A tryptophan, with its broad indole ring, sits on a loop of the target, a TIGR03618 family F420-dependent PPOX class oxidoreductase from Actinomycetes. The binder is a nanobody, numbered sequentially along its chain. All structures and outcomes here are computed, and none is a laboratory measurement.

Target sequence: MQLPESARELILSGAIAHMVTINPDGGPQVSNIWVDVDGDDLISGHFGEYRKITNIRRDSRVAYSFTAPEPMPNGMHPNLVLYGTAEILEGGAPELVSRLALRYVAPDFDYPVPEGRPAGFTIRATIRRIAGVGPWVG

Starting nanobody: EVQLVESGGGLVQAGGSLGLSCSASGLRLRSLDTGWYRQAPGKQREFVARIDMDGDTTYADTVKGRFTISRDNAKNTVYLQMNSLKPEDTAVYYCSSEYESFPVYWGQGTLVTVSS

Backbone model:
């Protein structure tokens, strides 16, 4: 689906993504990650074959939650929830993580990459439903 | 401004125990991974332990079973409990805030000396 501009703006502001994947027992696995927007998809880079990677290969359903940094007039912070399905692409992690560090850490951050770091994995999520509280819904 | 401050270092005899802490300001340690590293004189900095945002822990083989990393979210502090210390554990110990096992901020370090 097309991401609303307000959702795109929140994600590109450097909000931490809380990503949910499905464990073998059907329970949720939650991890905090950096994400980028590529078209209307979310992408993230990962150096190892972590639980989130093996979870997605078995069950492609994912969710993301973001909290906006500024409160609404009623004092509550908006939140963005995205539901979708993800695929695992081999490689791309060094370039993607380095690019994202410029947003999440500092614009001139020299990300110290160990010699021989793995090409890793890219998670690409196609978003299918938006929820939460804020300008991206209603 | 982000700051990581280690404390608890000192002199201890072999076989003894010592607890280190890493206190953070400018970020919430529960929202990042936290690692402990150590550097002996003339050696490269080496990984010791990590606690991730989910609370899962990872240890270097050389310390597994002897060291325990933990986090107190209320105090915004990560701890390293070191038991059964050996002279080869002598080093400056550093904490770091990390993403995907990559340090992004470092503390100043605290010296641990283990005498035989």
């Amino acid at each position: 689906m097309q991401l609303p501009e307000s959702a795109r703006e929140l994600i590109l502001s450097g909000a931490i993504a809380h990503m949910v994947t499905i464990n073998p027992d059907g329970g949720p696995q939650v991890s905090n990650i950096w994400v980028d927007v590529d078209g209307d998809d979310l992408i993230s880079g990962h150096f190892g074959e972590y639980r989130k990677i093996t979870n997605i290969r078995r069950d492609s359903r994912v969710a993301y939650s973001f909290t906006a940094p500024e409160p609404m007039p009623n004092g509550m912070h908006p939140n963005l929830v995205l539901y979708g399905t993800a695929e695992i692409l081999e490689g791309g992690a060094p370039e993607l993580v380095s690019r994202l560090a410029l947003r999440y850490v500092a614009p001139d951050f020299d990300y110290p990459v160990p010699e021989g770091r793995p090409a890793g994995f890219t998670i690409r999520a196609t978003i299918r439903r938006i929820a939460g509280v804020g300008p991206w819904v209603g | 401004e982000v700051q990581l401050v280690e404390s608890g270092g000192g002199l201890v005899q072999a076989g003894g125990s010592l607890g280190l802490s890493c206190s953070a300001s400018g970020l919430r340690l529960r929202s990042l991974d936290t690692g402990w590293y150590r550097q002996a004189p003339g050696k490269q900095r080496e990984f010791v332990a990590r606690i991730d945002m989910d609370g899962d822990t990872t240890y270097a083989d050389t310390v597994k079973g002897r060291f325990t990393i933990s986090r107190d979210n209320a105090k915004n502090t990560v701890y390293l409990q070191m038991n059964s210390l050996k002279p080869e554990d002598t080093a400056v110990y550093y904490c770091s805030s990390e993403y995907e096992s990559f340090p992004v901020y470092w503390g100043q370090g605290t010296l641990v000396t283990v005498s035989s």

Each trial is compared with the reference, the best design so far. At first this is the starting nanobody, which has no reliably modelled position on the target.

The first trial puts asparagine in place of Tyr99, tyrosine in place of Phe102 and leucine in place of Tyr105, all in the binder's CDR3, and underperforms in silico. Neither design docks convincingly, so contacts cannot explain the difference.

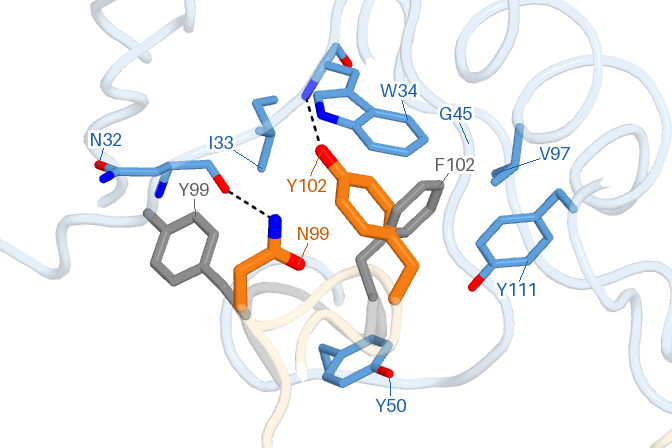
Asparagine at 99 and tyrosine at 102 near target Ile33, Trp34 and Tyr50, with the old binder overlaid on the new pose; old side chains are gray, new ones orange and target residues blue. Here and below, any dashes link polar atoms that lie close in one sampled model; some don't hold up in repeat predictions, and the text doesn't count them.

With tryptophan in place of Met53 in CDR2 and leucine in place of Tyr99, predicted binding is weaker. Both new side chains are hydrophobic, but the pose remains uncertain.

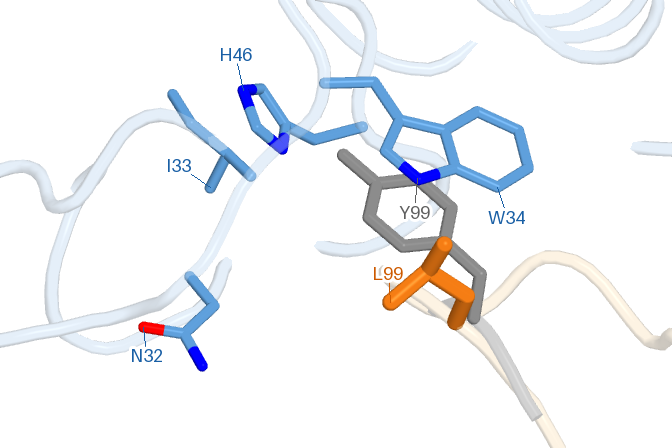
Leucine at 99 near target Asn32, Ile33, Trp34 and His46.

Alanine in place of Tyr99, with histidine in place of both Phe102 and Tyr105, sends computed binding down. CDR3 loses hydrophobic surface, though there is no dependable interface to interpret.

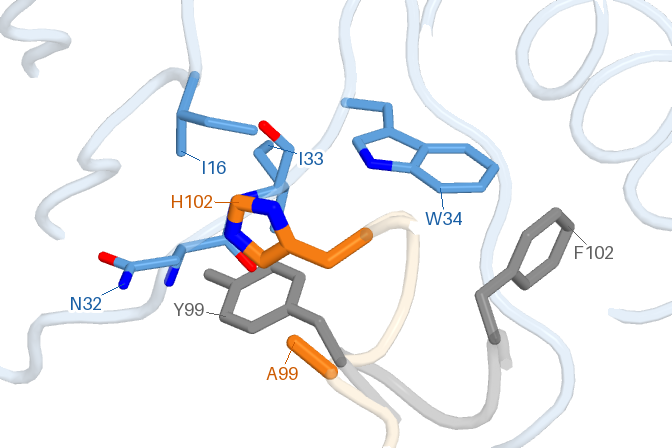
Alanine at 99 and histidine at 102 near target Ile16, Asn32 and Trp34, with the old binder overlaid on the new pose.

Serine in place of Asp54 in CDR2, tryptophan in place of Tyr99 and glycine in place of Phe102 together underperform in silico. Position 99 stays aromatic, but placement is still unresolved.

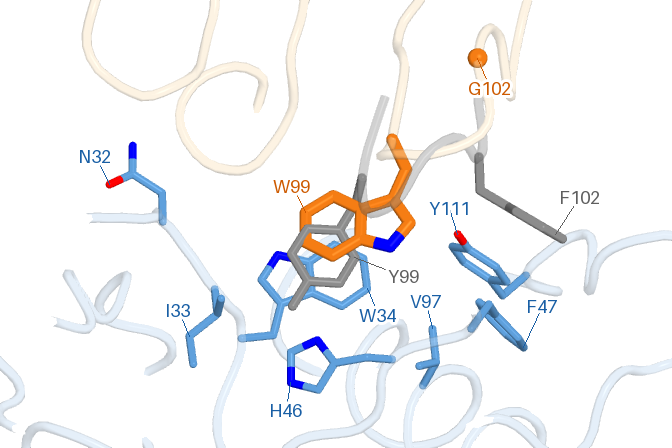
Tryptophan at 99 and glycine at 102 near target Trp34, His46 and Phe47.

With arginine in place of Ser31 in CDR1 and phenylalanine in place of Val104 in CDR3, predicted binding is stronger, and a well-defined complex appears. The backbone of Arg31 hydrogen-bonds to target Trp34, while Phe104 nestles against target Trp34, Phe109 and Tyr111. A phenyl ring plausibly fills this aromatic cluster better than valine, although the trial cannot separate the edits. Both carry forward into the new reference.

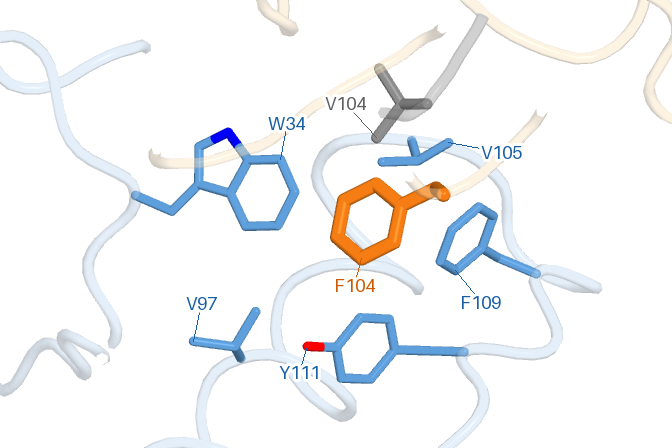
Phenylalanine at 104 near target Trp34, Phe109 and Tyr111.

Threonine in place of Arg31 leaves computed binding about level. The backbone bond to target Trp34 survives, as it needs no particular side chain. Threonine also rests against target Ile16 and hydrogen-bonds to the backbone of target Tyr104, while binder Phe104 loses its packing with Trp34. Gains and losses may cancel, and the reference keeps arginine.

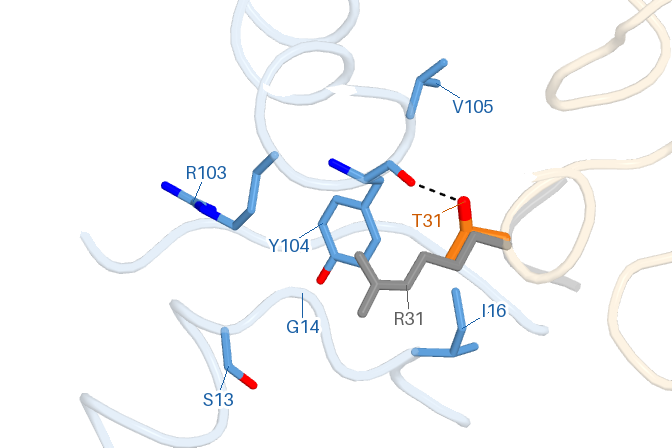
Threonine at 31 near target Ser13, Ile16 and Tyr104.

Valine in place of Leu32 in CDR1, paired with alanine in place of Phe104, makes predicted binding far weaker. In the reference, Leu32 leans on target Trp34 and Val105, and Phe104 occupies the aromatic cluster. Both side chains shrink, removing nonpolar surface around Trp34, and the pose is no longer dependable.

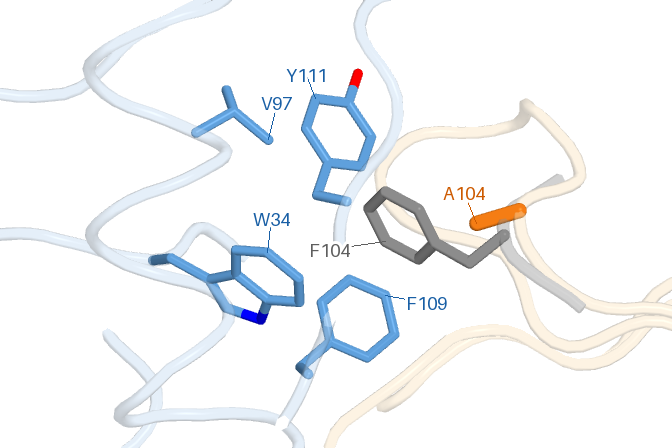
Alanine at 104 near target Trp34, Phe109 and Tyr111, with the variant overlaid on the earlier pose.

The next trial combines alanine in place of Arg31, leucine in place of Tyr99 and arginine in place of Tyr105, and underperforms badly in silico. Binder Tyr99 normally lies against target Ile33, Trp34 and Val97 and hydrogen-bonds to the Trp34 backbone, a bond leucine's side chain cannot make. Binder Tyr105 covers target Phe109. The variant has no clear docking position, and any of the edits may contribute.

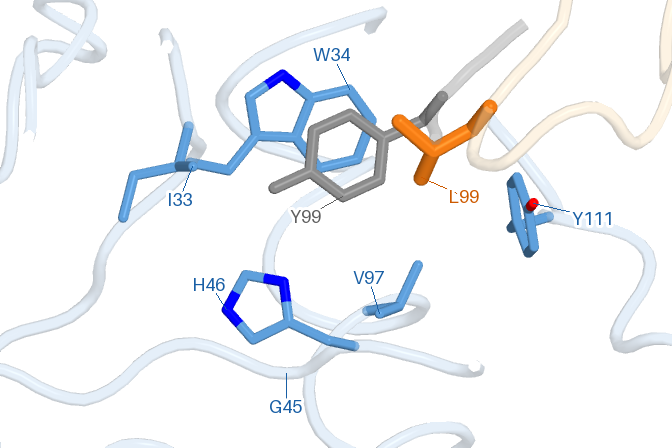
Leucine at 99 near target Ile33, Trp34 and Val97.

Tryptophan in place of Arg28 in CDR1 makes no appreciable difference to predicted binding. Neither residue keeps a lasting contact with the target, so the large ring seems to have nothing to bury itself against. The edit is not kept.

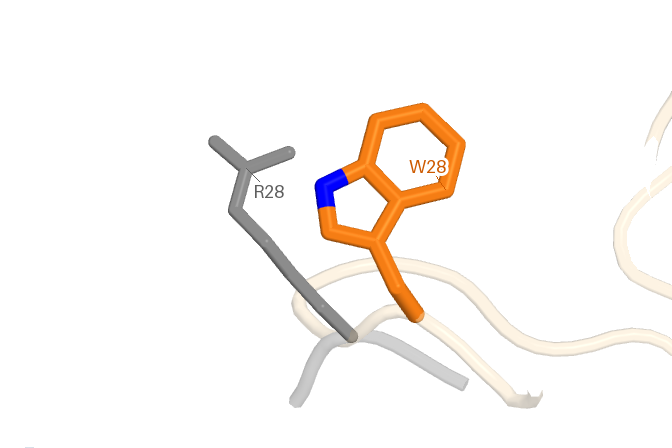
Tryptophan at 28, with no target residue close enough to draw.

With alanine in place of Gly26 in CDR1, arginine in place of Asp54 and glutamate in place of Tyr99, computed binding drops sharply and the pose becomes uncertain. Gly26 only grazes target Val105 and Ala106, but Asp54 hydrogen-bonds to target His18 and Asn32. Arginine reverses that charge and cannot accept such bonds, while glutamate brings a charge to Tyr99's nonpolar surroundings. Either could be costly.

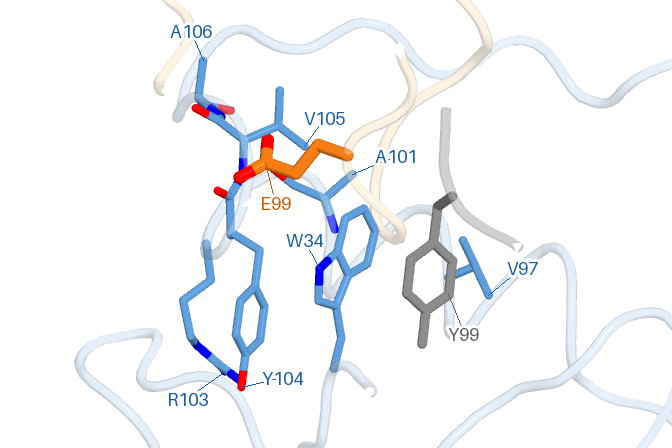
Glutamate at 99 with target Trp34, Val97 and Tyr104, the variant overlaid on the earlier pose.

Valine in place of Phe102 and asparagine in place of Tyr105 outperform the reference in silico by a wide margin, and both are kept. The old rings pack against the target, Phe102 on Phe47 and Arg117, and Tyr105 on Phe109. Valine merely brushes target Tyr50 and Tyr111, and asparagine skims Phe109. Binder Leu32 also loosens from Trp34 and Val105, while Arg31 gains a hydrogen bond to the backbone of target Ser13. A smaller CDR3 may let the binder seat better, but the contacts alone hardly explain so large a gain.

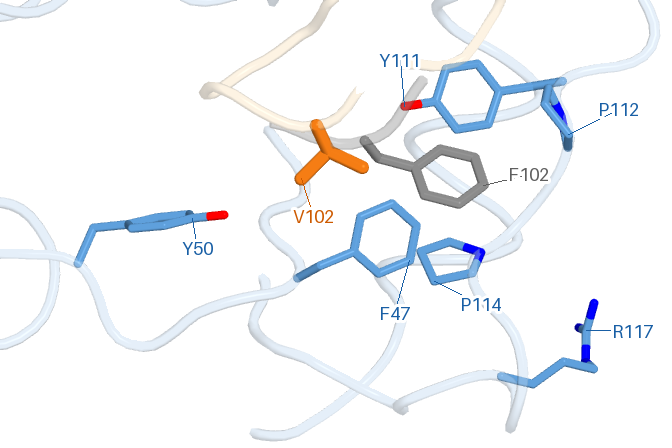
Valine at 102 near target Phe47, Tyr50, Tyr111 and Arg117.

Leucine in place of Gly26, together with methionine in place of Tyr99, gives much weaker predicted binding and no trustworthy pose. Methionine is hydrophobic but lacks tyrosine's flat ring and hydroxyl, which probably serve the packing on target Ile33 and Trp34 and the bond to the Trp34 backbone. Leucine may also crowd target Val105 and Ala106.

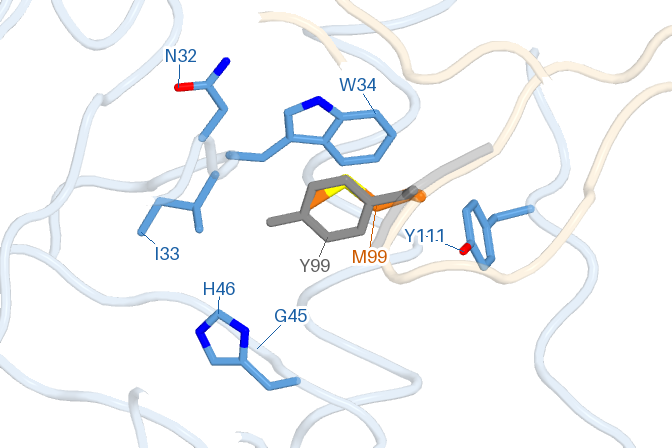
Methionine at 99 near target Ile33, Trp34 and Tyr111.

With leucine in place of Met53 and valine in place of Phe104, computed binding falls steeply. Methionine reaches target Ile16 and Asn32, whereas leucine keeps only Asn32. Valine retains target Val105, Phe109 and Tyr111 but loses Trp34 and Pro112. Binder Val2 and Leu27 lose their packing, and Arg31 its bond to Ser13. New contacts from binder Tyr99 to target Tyr111 and from binder Glu100 to target Phe47 apparently do not compensate.

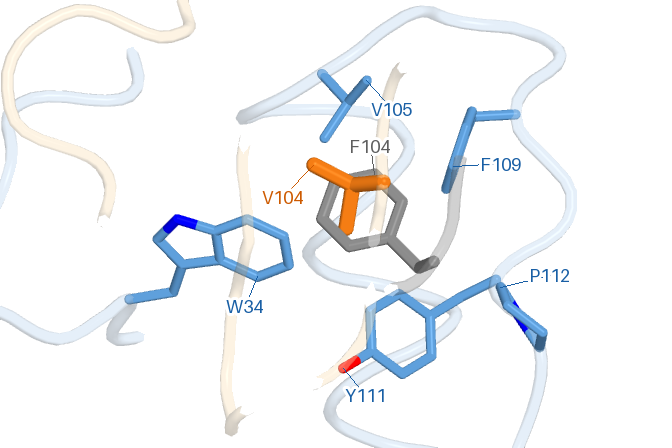
Valine at 104 near target Trp34, Phe109, Tyr111 and Pro112.

Valine in place of Leu32, now on its own, outperforms the reference in silico and is retained. Both side chains only lightly touch target Trp34 and Val105, but neighbouring Arg31 gains a hydrogen bond to the backbone of target Gly14, perhaps through a small shift in CDR1. Although the background differs, this points to Ala104 as the likelier liability in the earlier pairing.

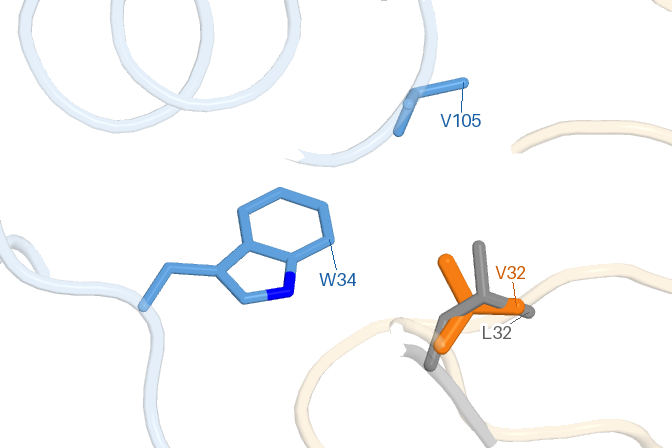
Valine at 32 near target Trp34 and Val105.

Predicted binding is stronger with lysine in place of Arg28 and serine in place of Arg30 in CDR1, plus glycine in place of Ser101 in CDR3. Positions 28 and 101 make no persistent target contact before or after, and position 30 just grazes target Ile16. The contacts do not explain the gain. All three edits join the reference.

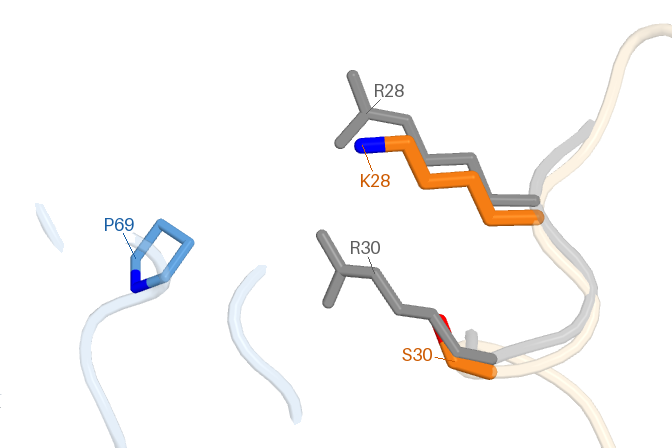
Lysine at 28 and serine at 30, with target Pro69.

Isoleucine in place of Gly26 and asparagine in place of Met53 bring computed binding down. Position 26 stays marginal to the interface. Asparagine still contacts target Ile16 and Asn32 and adds a hydrogen bond to Asn32, but binder Arg31 loses its packing on Ile16. The new bond may not repay the loss of nonpolar cover, and the reference stands.

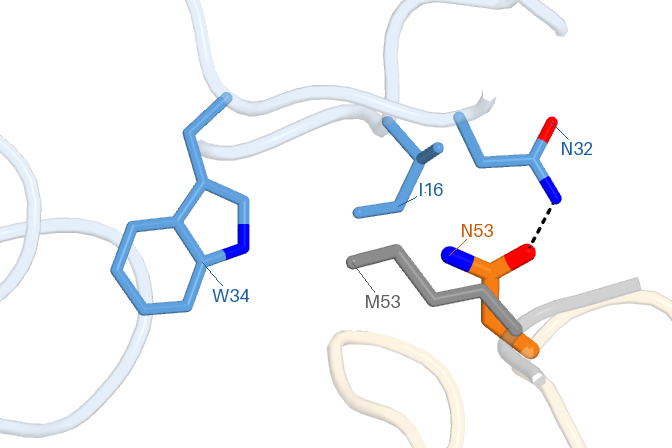
Asparagine at 53 near target Ile16, Asn32 and Trp34.

The best design carries Lys28, Ser30, Arg31, Val32, Gly101, Val102, Phe104 and Asn105. It far outperforms the starting nanobody in silico, and its interface is modelled with confidence.

Final nanobody: EVQLVESGGGLVQAGGSLGLSCSASGLKLSRVDTGWYRQAPGKQREFVARIDMDGDTTYADTVKGRFTISRDNAKNTVYLQMNSLKPEDTAVYYCSSEYEGVPFNWGQGTLVTVSS

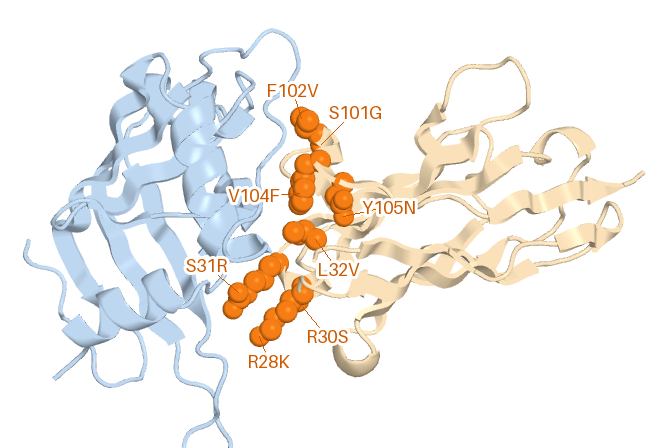
The final complex, with the target pale blue, the binder pale orange and side chains that differ from the start as orange spheres.

The predictions favor a binder that surrounds target Trp34. Position 104 suits an aromatic ring that reaches target Trp34, Val105, Phe109, Tyr111 and Pro112. Position 99 suits tyrosine, which combines packing on Ile33 and Trp34 with a hydrogen bond to the Trp34 backbone. Position 31 bonds to Trp34 through its own backbone. Arginine there also reaches the Ser13 and Gly14 backbone, though threonine does about as well in an earlier design.

Around this core, the modelled interface uses flexible, nonpolar Met53 against target Ile16 and Asn32, and the acceptor Asp54 against His18 and Asn32. Binder Glu100, never edited, hydrogen-bonds to target His46 and Tyr50 and forms a salt bridge with Lys52. Binder Val2 and Leu27 cover target Phe109 and Val105.

The predictions favor modest side chains at 32, 102 and 105, and show no reward for added bulk at 28. They argue against shrinking Phe104 or replacing Tyr99, Met53, Asp54 or Gly26, although each of those changes is tested only alongside other edits.